The site considered here, on a pentapeptide repeat-containing protein from Alphaproteobacteria, posed a problem in mixed chemistry. Its exposed strand edges offered backbone groups that needed hydrogen-bond partners, while aromatic rings, charged side chains and the nonpolar face of a helix lay close by. An 88-residue minibinder had to accommodate them all. The structures and binding effects described here were computed predictions, and experiments might show something different.

Target sequence: MGRSEIHLPADWSKSAAGPSNRYEGKTFTGRVLLDGASFERCEFKGAVLIYAGGVPPRIANCSFVQTSFEFQDAAGRTLAFLQAMAAPSSGLSAVFKASFARLFGH

Starting binder sequence: LPPPPGSVRIHPPGNFILIQPIDRDGGIVFIAIIEYDDRIEVFVRYRRRSDGDEIVVDDTMVFPKDFRNIDDIIRRALEKVEEELRRR

Folding the sequences together gives this model.
């Protein structure tokens, strides 16, 4: 199980009040688009969770087994940029980590 | 289908469970359970909803790998938040 905490927006429940994809008690084993979806009491087994930078998903009481995340489009490009800035070879990793401490729970 | 160019894949270090956020005393408790090869780590965070979403509790609890009582883990995590809140 990965070391992660999904930080939900303050208006999460209101924003998800009419999601196009609402899943309860389902098991997913493949590629799953997270954008604009809601998952309650779901299992993800050998899945790839895709976030492309759209409406944040709502996720509650879910378990994740051998599951990975794939960030695409703007979300993927943003993460790639952050990874480059955090790289030891960039010379900026210490400043970057200090500047974004709140993003990672500080 | 191959991932689009510019995509980033992140692999968690193990299996994990995200507990439904829990309302407590005007804030939100977050609990995440991470299963490592040799232990279970439980991350407990309390964010005060007022005053700009301040992180007030940020703690980690460690359990033996074979500890499987999720309800007991949640109970202990909530107790830890309540203890920290009483100190404030």
């Amino acid at each position: 199980m990965g070391r992660s905490e999904i930080h939900l927006p303050a208006d999460w429940s209101k924003s998800a009040a009419g999601p196009s994809n609402r899943y309860e008690g389902k098991t997913f084993t493949g590629r799953v688009l997270l954008d604009g979806a809601s998952f309650e009491r779901c299992e993800f087994k050998g899945a790839v969770l895709i976030y492309a930078g759209g409406v944040p998903p709502r996720i509650a009481n879910c378990s994740f087994v051998q599951t990975s995340f794939e960030f695409q489009d703007a979300a993927g490009r943003t993460l790639a940029f952050l990874q480059a800035m955090a790289a030891p070879s960039s010379g900026l990793s210490a400043v970057f980590k200090a500047s974004f401490a709140r993003l990672f729970g500080h | 289908l191959p991932p689009p160019p510019g995509s980033v894949r992140i692999h968690p270090p193990g299996n994990f469970i995200l507990i439904q956020p829990i309302d407590r005393d005007g804030g939100i408790v977050f609990i995440a359970i991470i299963e490592y090869d040799d232990r279970i780590e439980v991350f407990v965070r309390y964010r005060r909803r007022s005053d700009g979403d301040e992180i007030v509790v940020d703690d980690t609890m460690v359990f033996p790998k074979d500890f499987r009582n999720i309800d007991d883990i949640i109970r202990r995590a909530l107790e830890k938040v309540e203890e920290e809140l009483r100190r404030r």

The starting binder met the target with two strands. In the first, Val8 and Ile10 made backbone hydrogen bonds with target Phe71 and Phe69. In the second, Phe16 paired with target Phe64, and Leu18 with target Asn61 and Cys62. Every change was made in the binder, and each variant was built from the running best, initially this design.

## Variant 1

Tryptophan in place of Pro13, leucine in place of Asn15 and aspartate in place of Pro21 were together predicted to be strongly unfavorable. Binder Asn15, in the loop between the two strands, had rested on target Val65 and hydrogen-bonded to the backbone of target Gln66, a bond that leucine's side chain cannot make. Neither proline had kept a steady contact. The variant could not be placed reliably on the target, so the lost bond was only a possible cause.

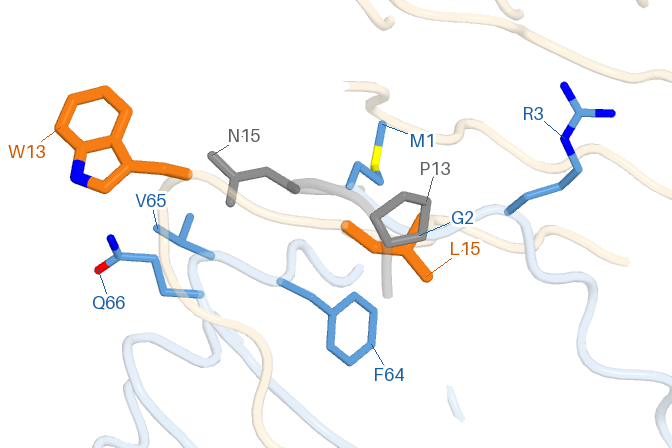
Leucine in place of Asn15 and tryptophan in place of Pro13, overlaid on the earlier pose near target Phe64, Val65 and Gln66, with old side chains gray, new ones orange and target residues blue. These views use one predicted model apiece and draw its polar contacts as dashes; the text counts only contacts that most of the models share.

## Variant 2

Predicted affinity with histidine in place of Pro4 and asparagine in place of Leu18 improved. The binder shifted, and Asn18 kept leucine's strand pairing while adding side-chain hydrogen bonds to the backbone of target Ile59, Asn61 and Cys62. An amide both donates and accepts hydrogen bonds, which probably suited this strand edge. In the binder's opening loop, His4 bonded through its backbone to target Glu70 and lay against target Gln72, both only grazed by proline. Either change could have helped, and both entered the running best.

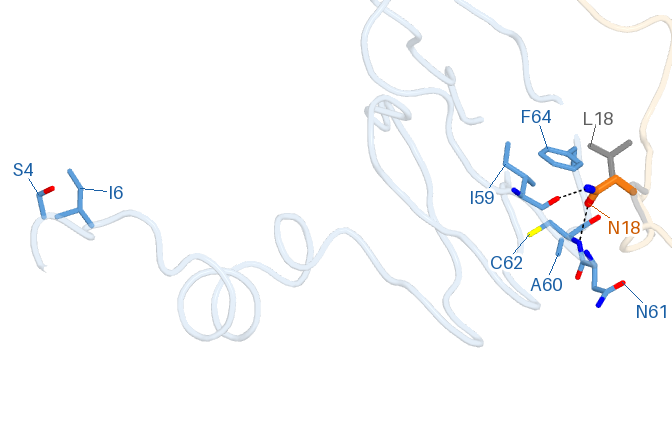
Asparagine in place of Leu18, beside target Ile59, Ala60, Asn61, Cys62 and Phe64.

## Variant 3

Taken together, methionine in place of Val8, serine in place of Ile10 and serine in place of Asn18 appeared to disfavor predicted binding greatly. Val8 had nestled against the target helix at Gly76, Leu79 and Ala80, and Ile10 against target Phe71 and Leu79. No dependable complex emerged, but a small polar serine at position 10 would plausibly have covered this oily patch poorly.

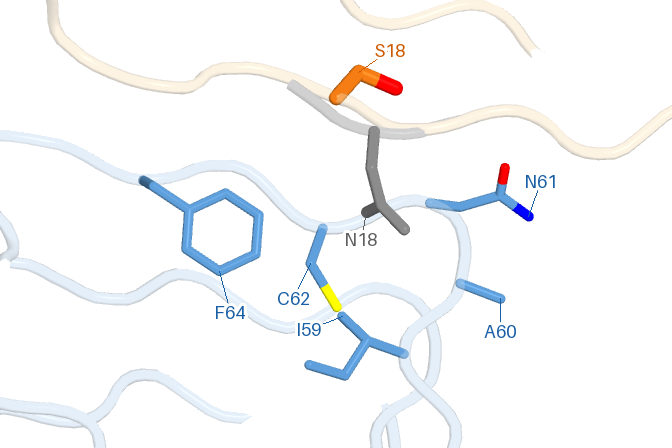
Serine in place of Asn18, overlaid on the earlier pose near target Ile59, Asn61 and Cys62.

## Variant 4

The variant with lysine in place of Arg9, asparagine in place of Pro12 and tyrosine in place of Phe16 was classed as sharply reducing predicted affinity. Arg9 had formed a salt bridge with target Glu70, while Pro12 and Phe16 had both touched target Phe69. Adding polar groups near that ring may have been costly, though the variant's position was too uncertain to tell.

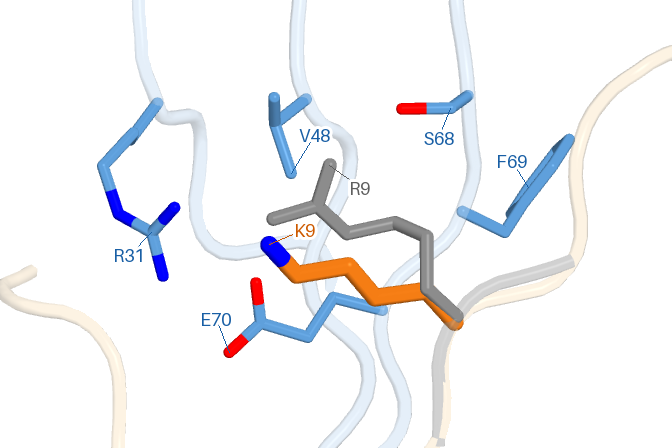
Lysine in place of Arg9, near target Arg31, Val48 and Glu70.

## Variant 5

Threonine in place of Ser7, lysine in place of Ile17 and glutamate in place of Gln20 seemed neutral for modelled binding. Thr7 lost serine's hydrogen bond to target Glu70, and binder His4 lost its contacts too. Lys17 leaned on target Ser63 as isoleucine had. Glu20 kept both hydrogen bonds to target Asn61 but approached the like charge of target Glu40. These apparent costs barely registered, and the running best stood.

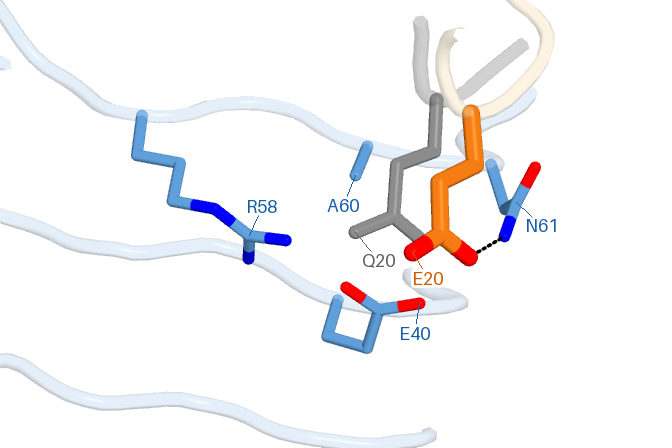
Glutamate in place of Gln20, near target Glu40, Arg58, Ala60 and Asn61.

## Variant 6

Computed binding with arginine in place of His4, arginine in place of Ile17 and proline in place of Gln20 deteriorated. Arg4 added a hydrogen bond to target Gln72, but the binder shifted and its positions 17 and 20 lost steady contact. Proline has neither a backbone NH nor a polar side chain, which could explain the vanished bonds to target Asn61.

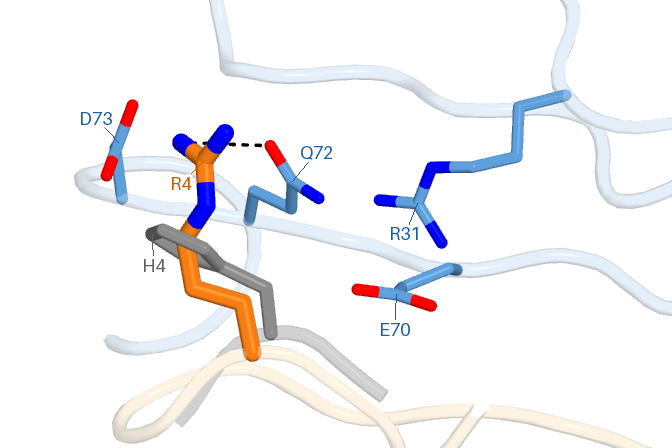
Arginine in place of His4, near target Glu70, Gln72 and Asp73.

## Variant 7

Phenylalanine in place of Val8 and leucine in place of Gln20 were predicted to be unfavorable. Phe8 retained valine's contacts and reached farther along the target helix to Gln83, while Leu20 gave up the side-chain hydrogen bond to target Asn61. The ring may have been too bulky, or the lost bond may have outweighed the added contact.

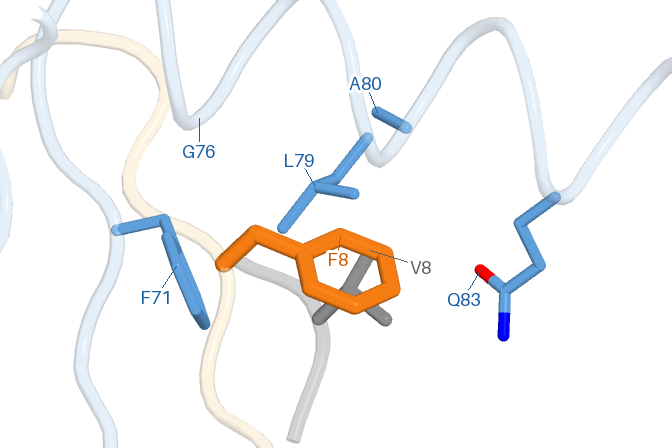
Phenylalanine in place of Val8, beside target Phe71, Leu79, Ala80 and Gln83.

## Variant 8

Expected affinity with glutamine in place of Val8, glutamine in place of Asn15 and arginine in place of Asn18 was greatly reduced, and no trustworthy arrangement was found. Both asparagines had bonded to the target backbone, so longer side chains may have overshot their partners. Gln8 would also have brought a polar group to the nonpolar face of the target helix.

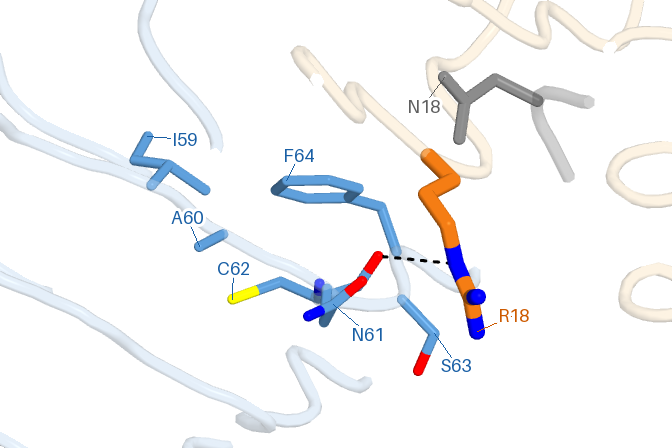
Arginine in place of Asn18, beside the target stretch from Ile59 to Phe64.

## Variant 9

As a set, arginine in place of His4, isoleucine in place of Val8 and aspartate in place of Asn15 appeared binding-neutral in the prediction. Arg4 gained a hydrogen bond to target Gln72 and a salt bridge with target Asp73, whereas Ile8 lost touch with target Gly76. Asp15, shaped much like asparagine, preserved its contacts. Gains and losses may have cancelled, and the variant was not kept.

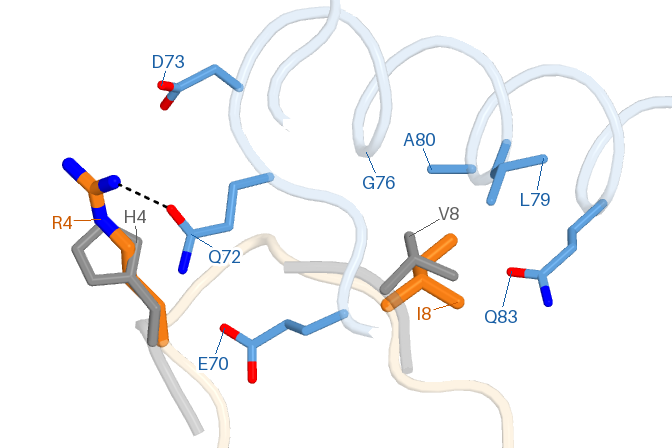
Isoleucine in place of Val8 and arginine in place of His4, near target Gln72, Asp73, Leu79 and Ala80, with the old binder overlaid on the new pose.

## Variant 10

The variant with arginine in place of His4, arginine in place of Ile17 and isoleucine in place of Arg47 was predicted to be affinity-enhancing and became the running best. The contacts did not explain why: both new arginines kept their predecessors' partners, Ile47 had no steady target contact, and binder Arg9 and Asn18 lost some interactions. Variant 6 had carried the same arginines, which cast further suspicion on its proline.

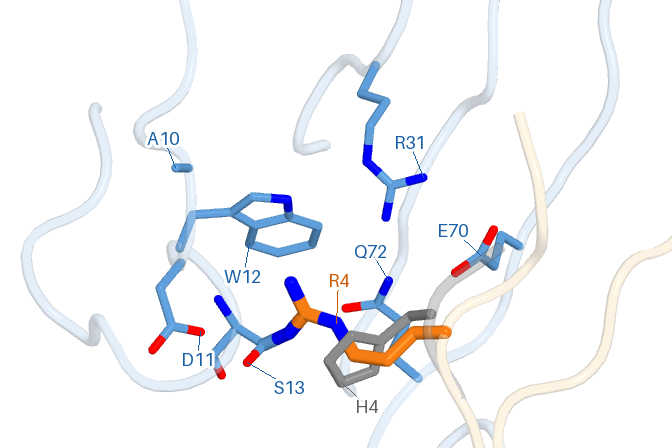
Arginine in place of His4, with target Arg31, Glu70 and Gln72 among the residues drawn.

## Variant 11

Proline in place of Gln20 and tyrosine in place of Phe67 seemed to hurt modelled binding. Gln20 had only brushed the target in the running best, Pro20 sat against target Asn61, and binder position 67 had no lasting contact either way. The contacts gave no clear reason, although proline's poor fit in strands would account for both this result and variant 6.

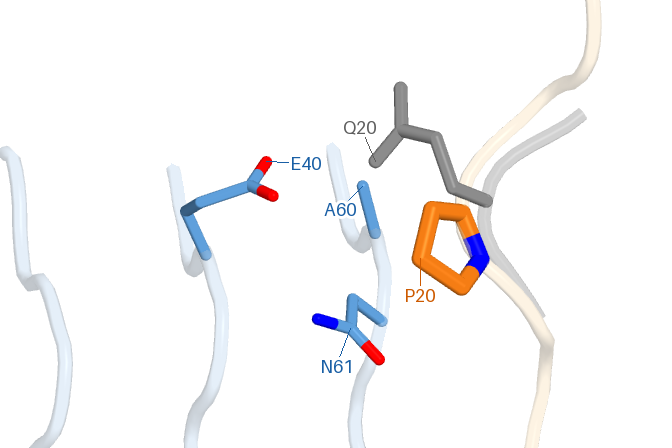
Proline in place of Gln20, near target Glu40, Ala60 and Asn61.

## Variant 12

Predicted binding with glycine in place of Pro21, valine in place of Ile40 and lysine in place of Arg68 improved, and all three were carried forward. None of the new residues held on to the target. Elsewhere, binder Ile10 regained contact with target Leu79, binder Pro12 met target Ser68, and binder Asn18 recovered its backbone pairing with target Asn61. The benefit was presumably indirect, perhaps from better seating of the strands.

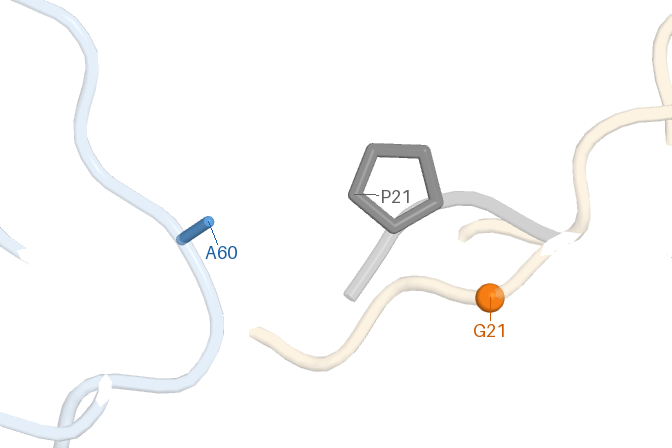
Glycine in place of Pro21, near target Ala60.

## Variant 13

Serine in place of Arg4, proline in place of Arg9 and valine in place of Ile19 were computed to be unfavorable. In the running best, Arg4 had formed a salt bridge with target Asp73, and Arg9 with target Glu70. Both disappeared, while position 19 remained peripheral. New contacts from binder Leu1 and Pro3 apparently did not make up for the lost charges or for a proline within the first strand.

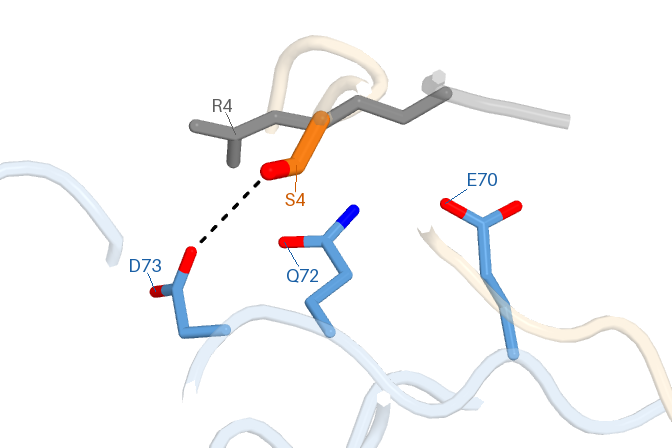
Serine in place of Arg4, near target Glu70, Gln72 and Asp73.

## Variant 14

Modelled affinity with lysine in place of Val8 and methionine in place of Asn15 fell steeply, leaving no reliable picture of the complex. Lysine would have put a charge where valine had met the target's nonpolar helix face, and methionine lacked the amide that had bonded to target Gln66. Either could have been responsible.

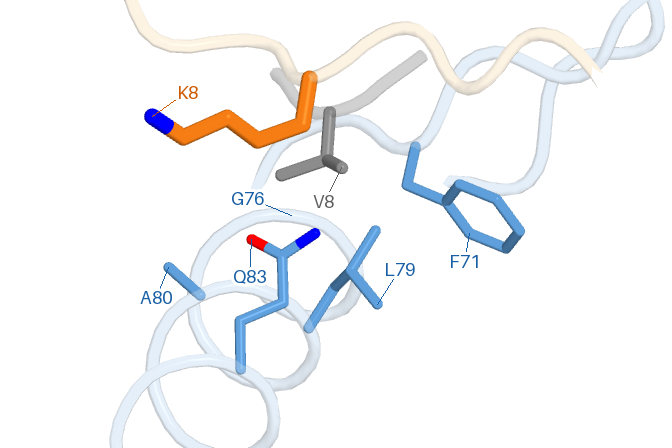
Lysine in place of Val8, near target Phe71, Gly76, Leu79 and Ala80.

## Variant 15

In combination, threonine in place of Val8, arginine in place of Pro12 and isoleucine in place of Asn18 appeared to disfavor computed binding strongly. The binder's placement was unresolved. Plausible costs included a hydroxyl facing the target helix, a charge near target Phe69 and the loss of Asn18's side-chain hydrogen bonds.

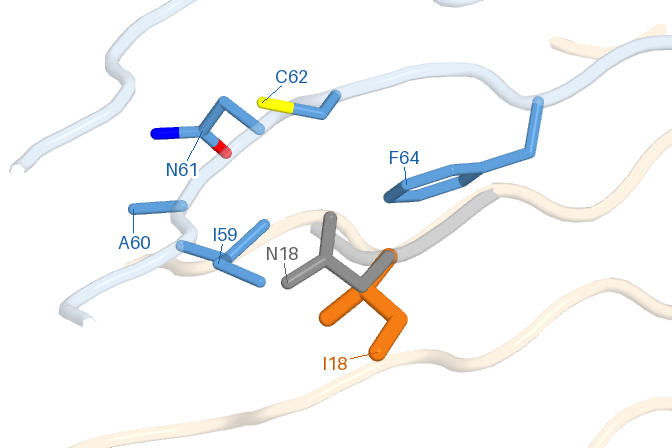
Isoleucine in place of Asn18, overlaid on the earlier pose near target Ile59, Asn61 and Cys62.

## Variant 16

The variant with asparagine in place of Arg4 and isoleucine in place of Asn15 was predicted to be severely affinity-reducing, with no credible docking. The new side chains could supply neither the salt bridge to target Asp73 nor the hydrogen bond to target Gln66. Variant 13 had stayed docked without Arg4, so position 15 seemed the likelier cause.

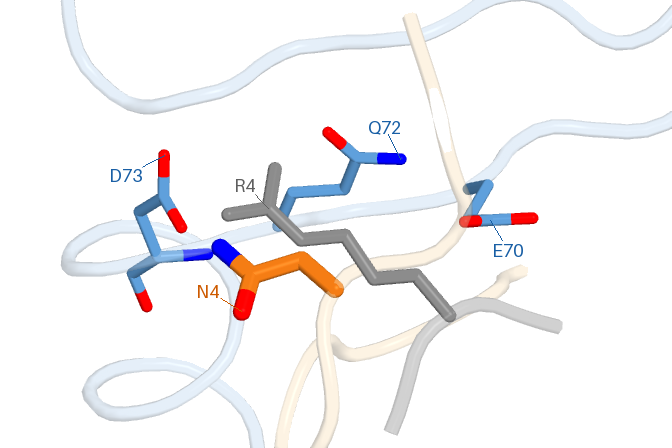
Asparagine in place of Arg4, overlaid on the earlier pose near target Glu70, Gln72 and Asp73.

## Variant 17

Leucine in place of Pro3, histidine in place of Arg9 and asparagine in place of Phe16 seemed to hurt predicted binding badly. Pro3 had made only glancing contact, but Arg9 had paired with target Glu70, and Phe16 had lain against target Phe64 and Phe69. Losing that charge and ring could explain why no convincing complex formed.

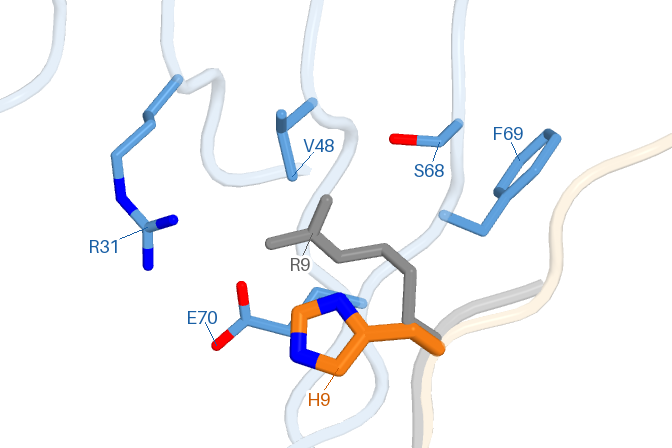
Histidine in place of Arg9, near target Arg31, Val48 and Glu70.

## Variant 18

Expected binding with glutamate in place of Ser7, valine in place of Asn15 and phenylalanine in place of Asp58 deteriorated greatly, and the binder could not be positioned with confidence. Ser7 had hydrogen-bonded to target Glu70, which glutamate might repel, and Val15 again removed the loop's amide. Asp58 had scarcely reached target Gly105.

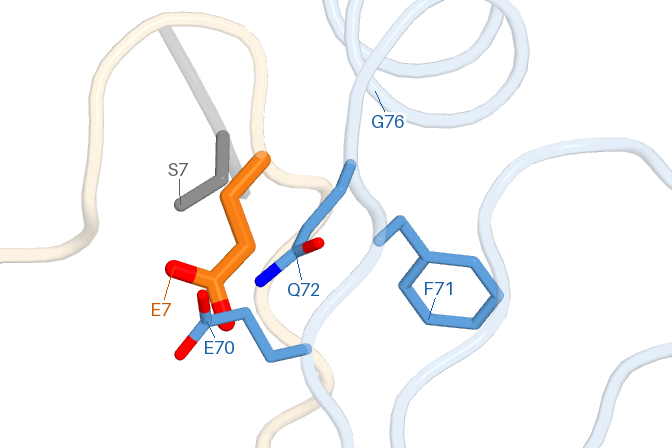
Glutamate in place of Ser7, overlaid on the earlier pose near target Glu70, Phe71 and Gln72.

## What the predictions favored

The overall best was variant 12, which had a confidently modelled interface and was predicted to bind far better than the start. It differed from the start by carrying Arg4, Arg17, Asn18, Gly21, Val40, Ile47 and Lys68.

Final binder sequence: LPPRPGSVRIHPPGNFRNIQGIDRDGGIVFIAIIEYDDRVEVFVRYIRRSDGDEIVVDDTMVFPKDFKNIDDIIRRALEKVEEELRRR

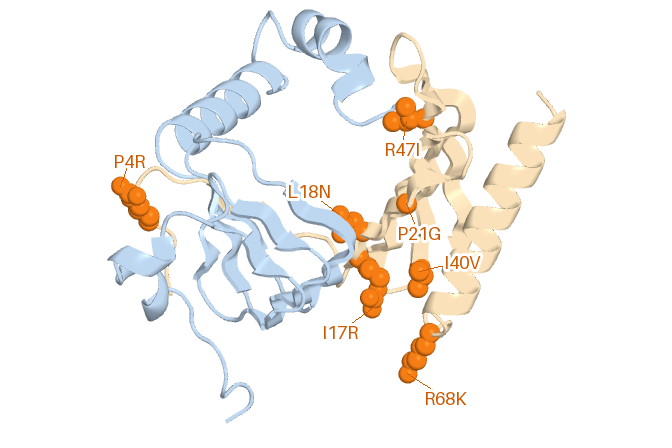
The whole final complex, with the target pale blue, the binder pale orange and side chains that differ from the start as orange spheres.

No change was tested alone, so each preference remained an inference. The predictions favored backbone pairing through binder positions 8, 10, 16 and 18, supported by nonpolar side chains: valine or isoleucine at 8 against the target helix, and isoleucine at 10, proline at 12 and phenylalanine at 16 against the target's aromatic rings. Where the target exposed its backbone, they favored short polar side chains, with asparagine at 18 and asparagine or aspartate at 15. Binder arginines at 4 and 9 complemented target Asp73 and Glu70.

The predictions went against polar, charged or bulky residues at binder position 8, nonpolar or longer ones at 15, added polarity at 10, 12 or 16, and proline at strand positions 9 or 20.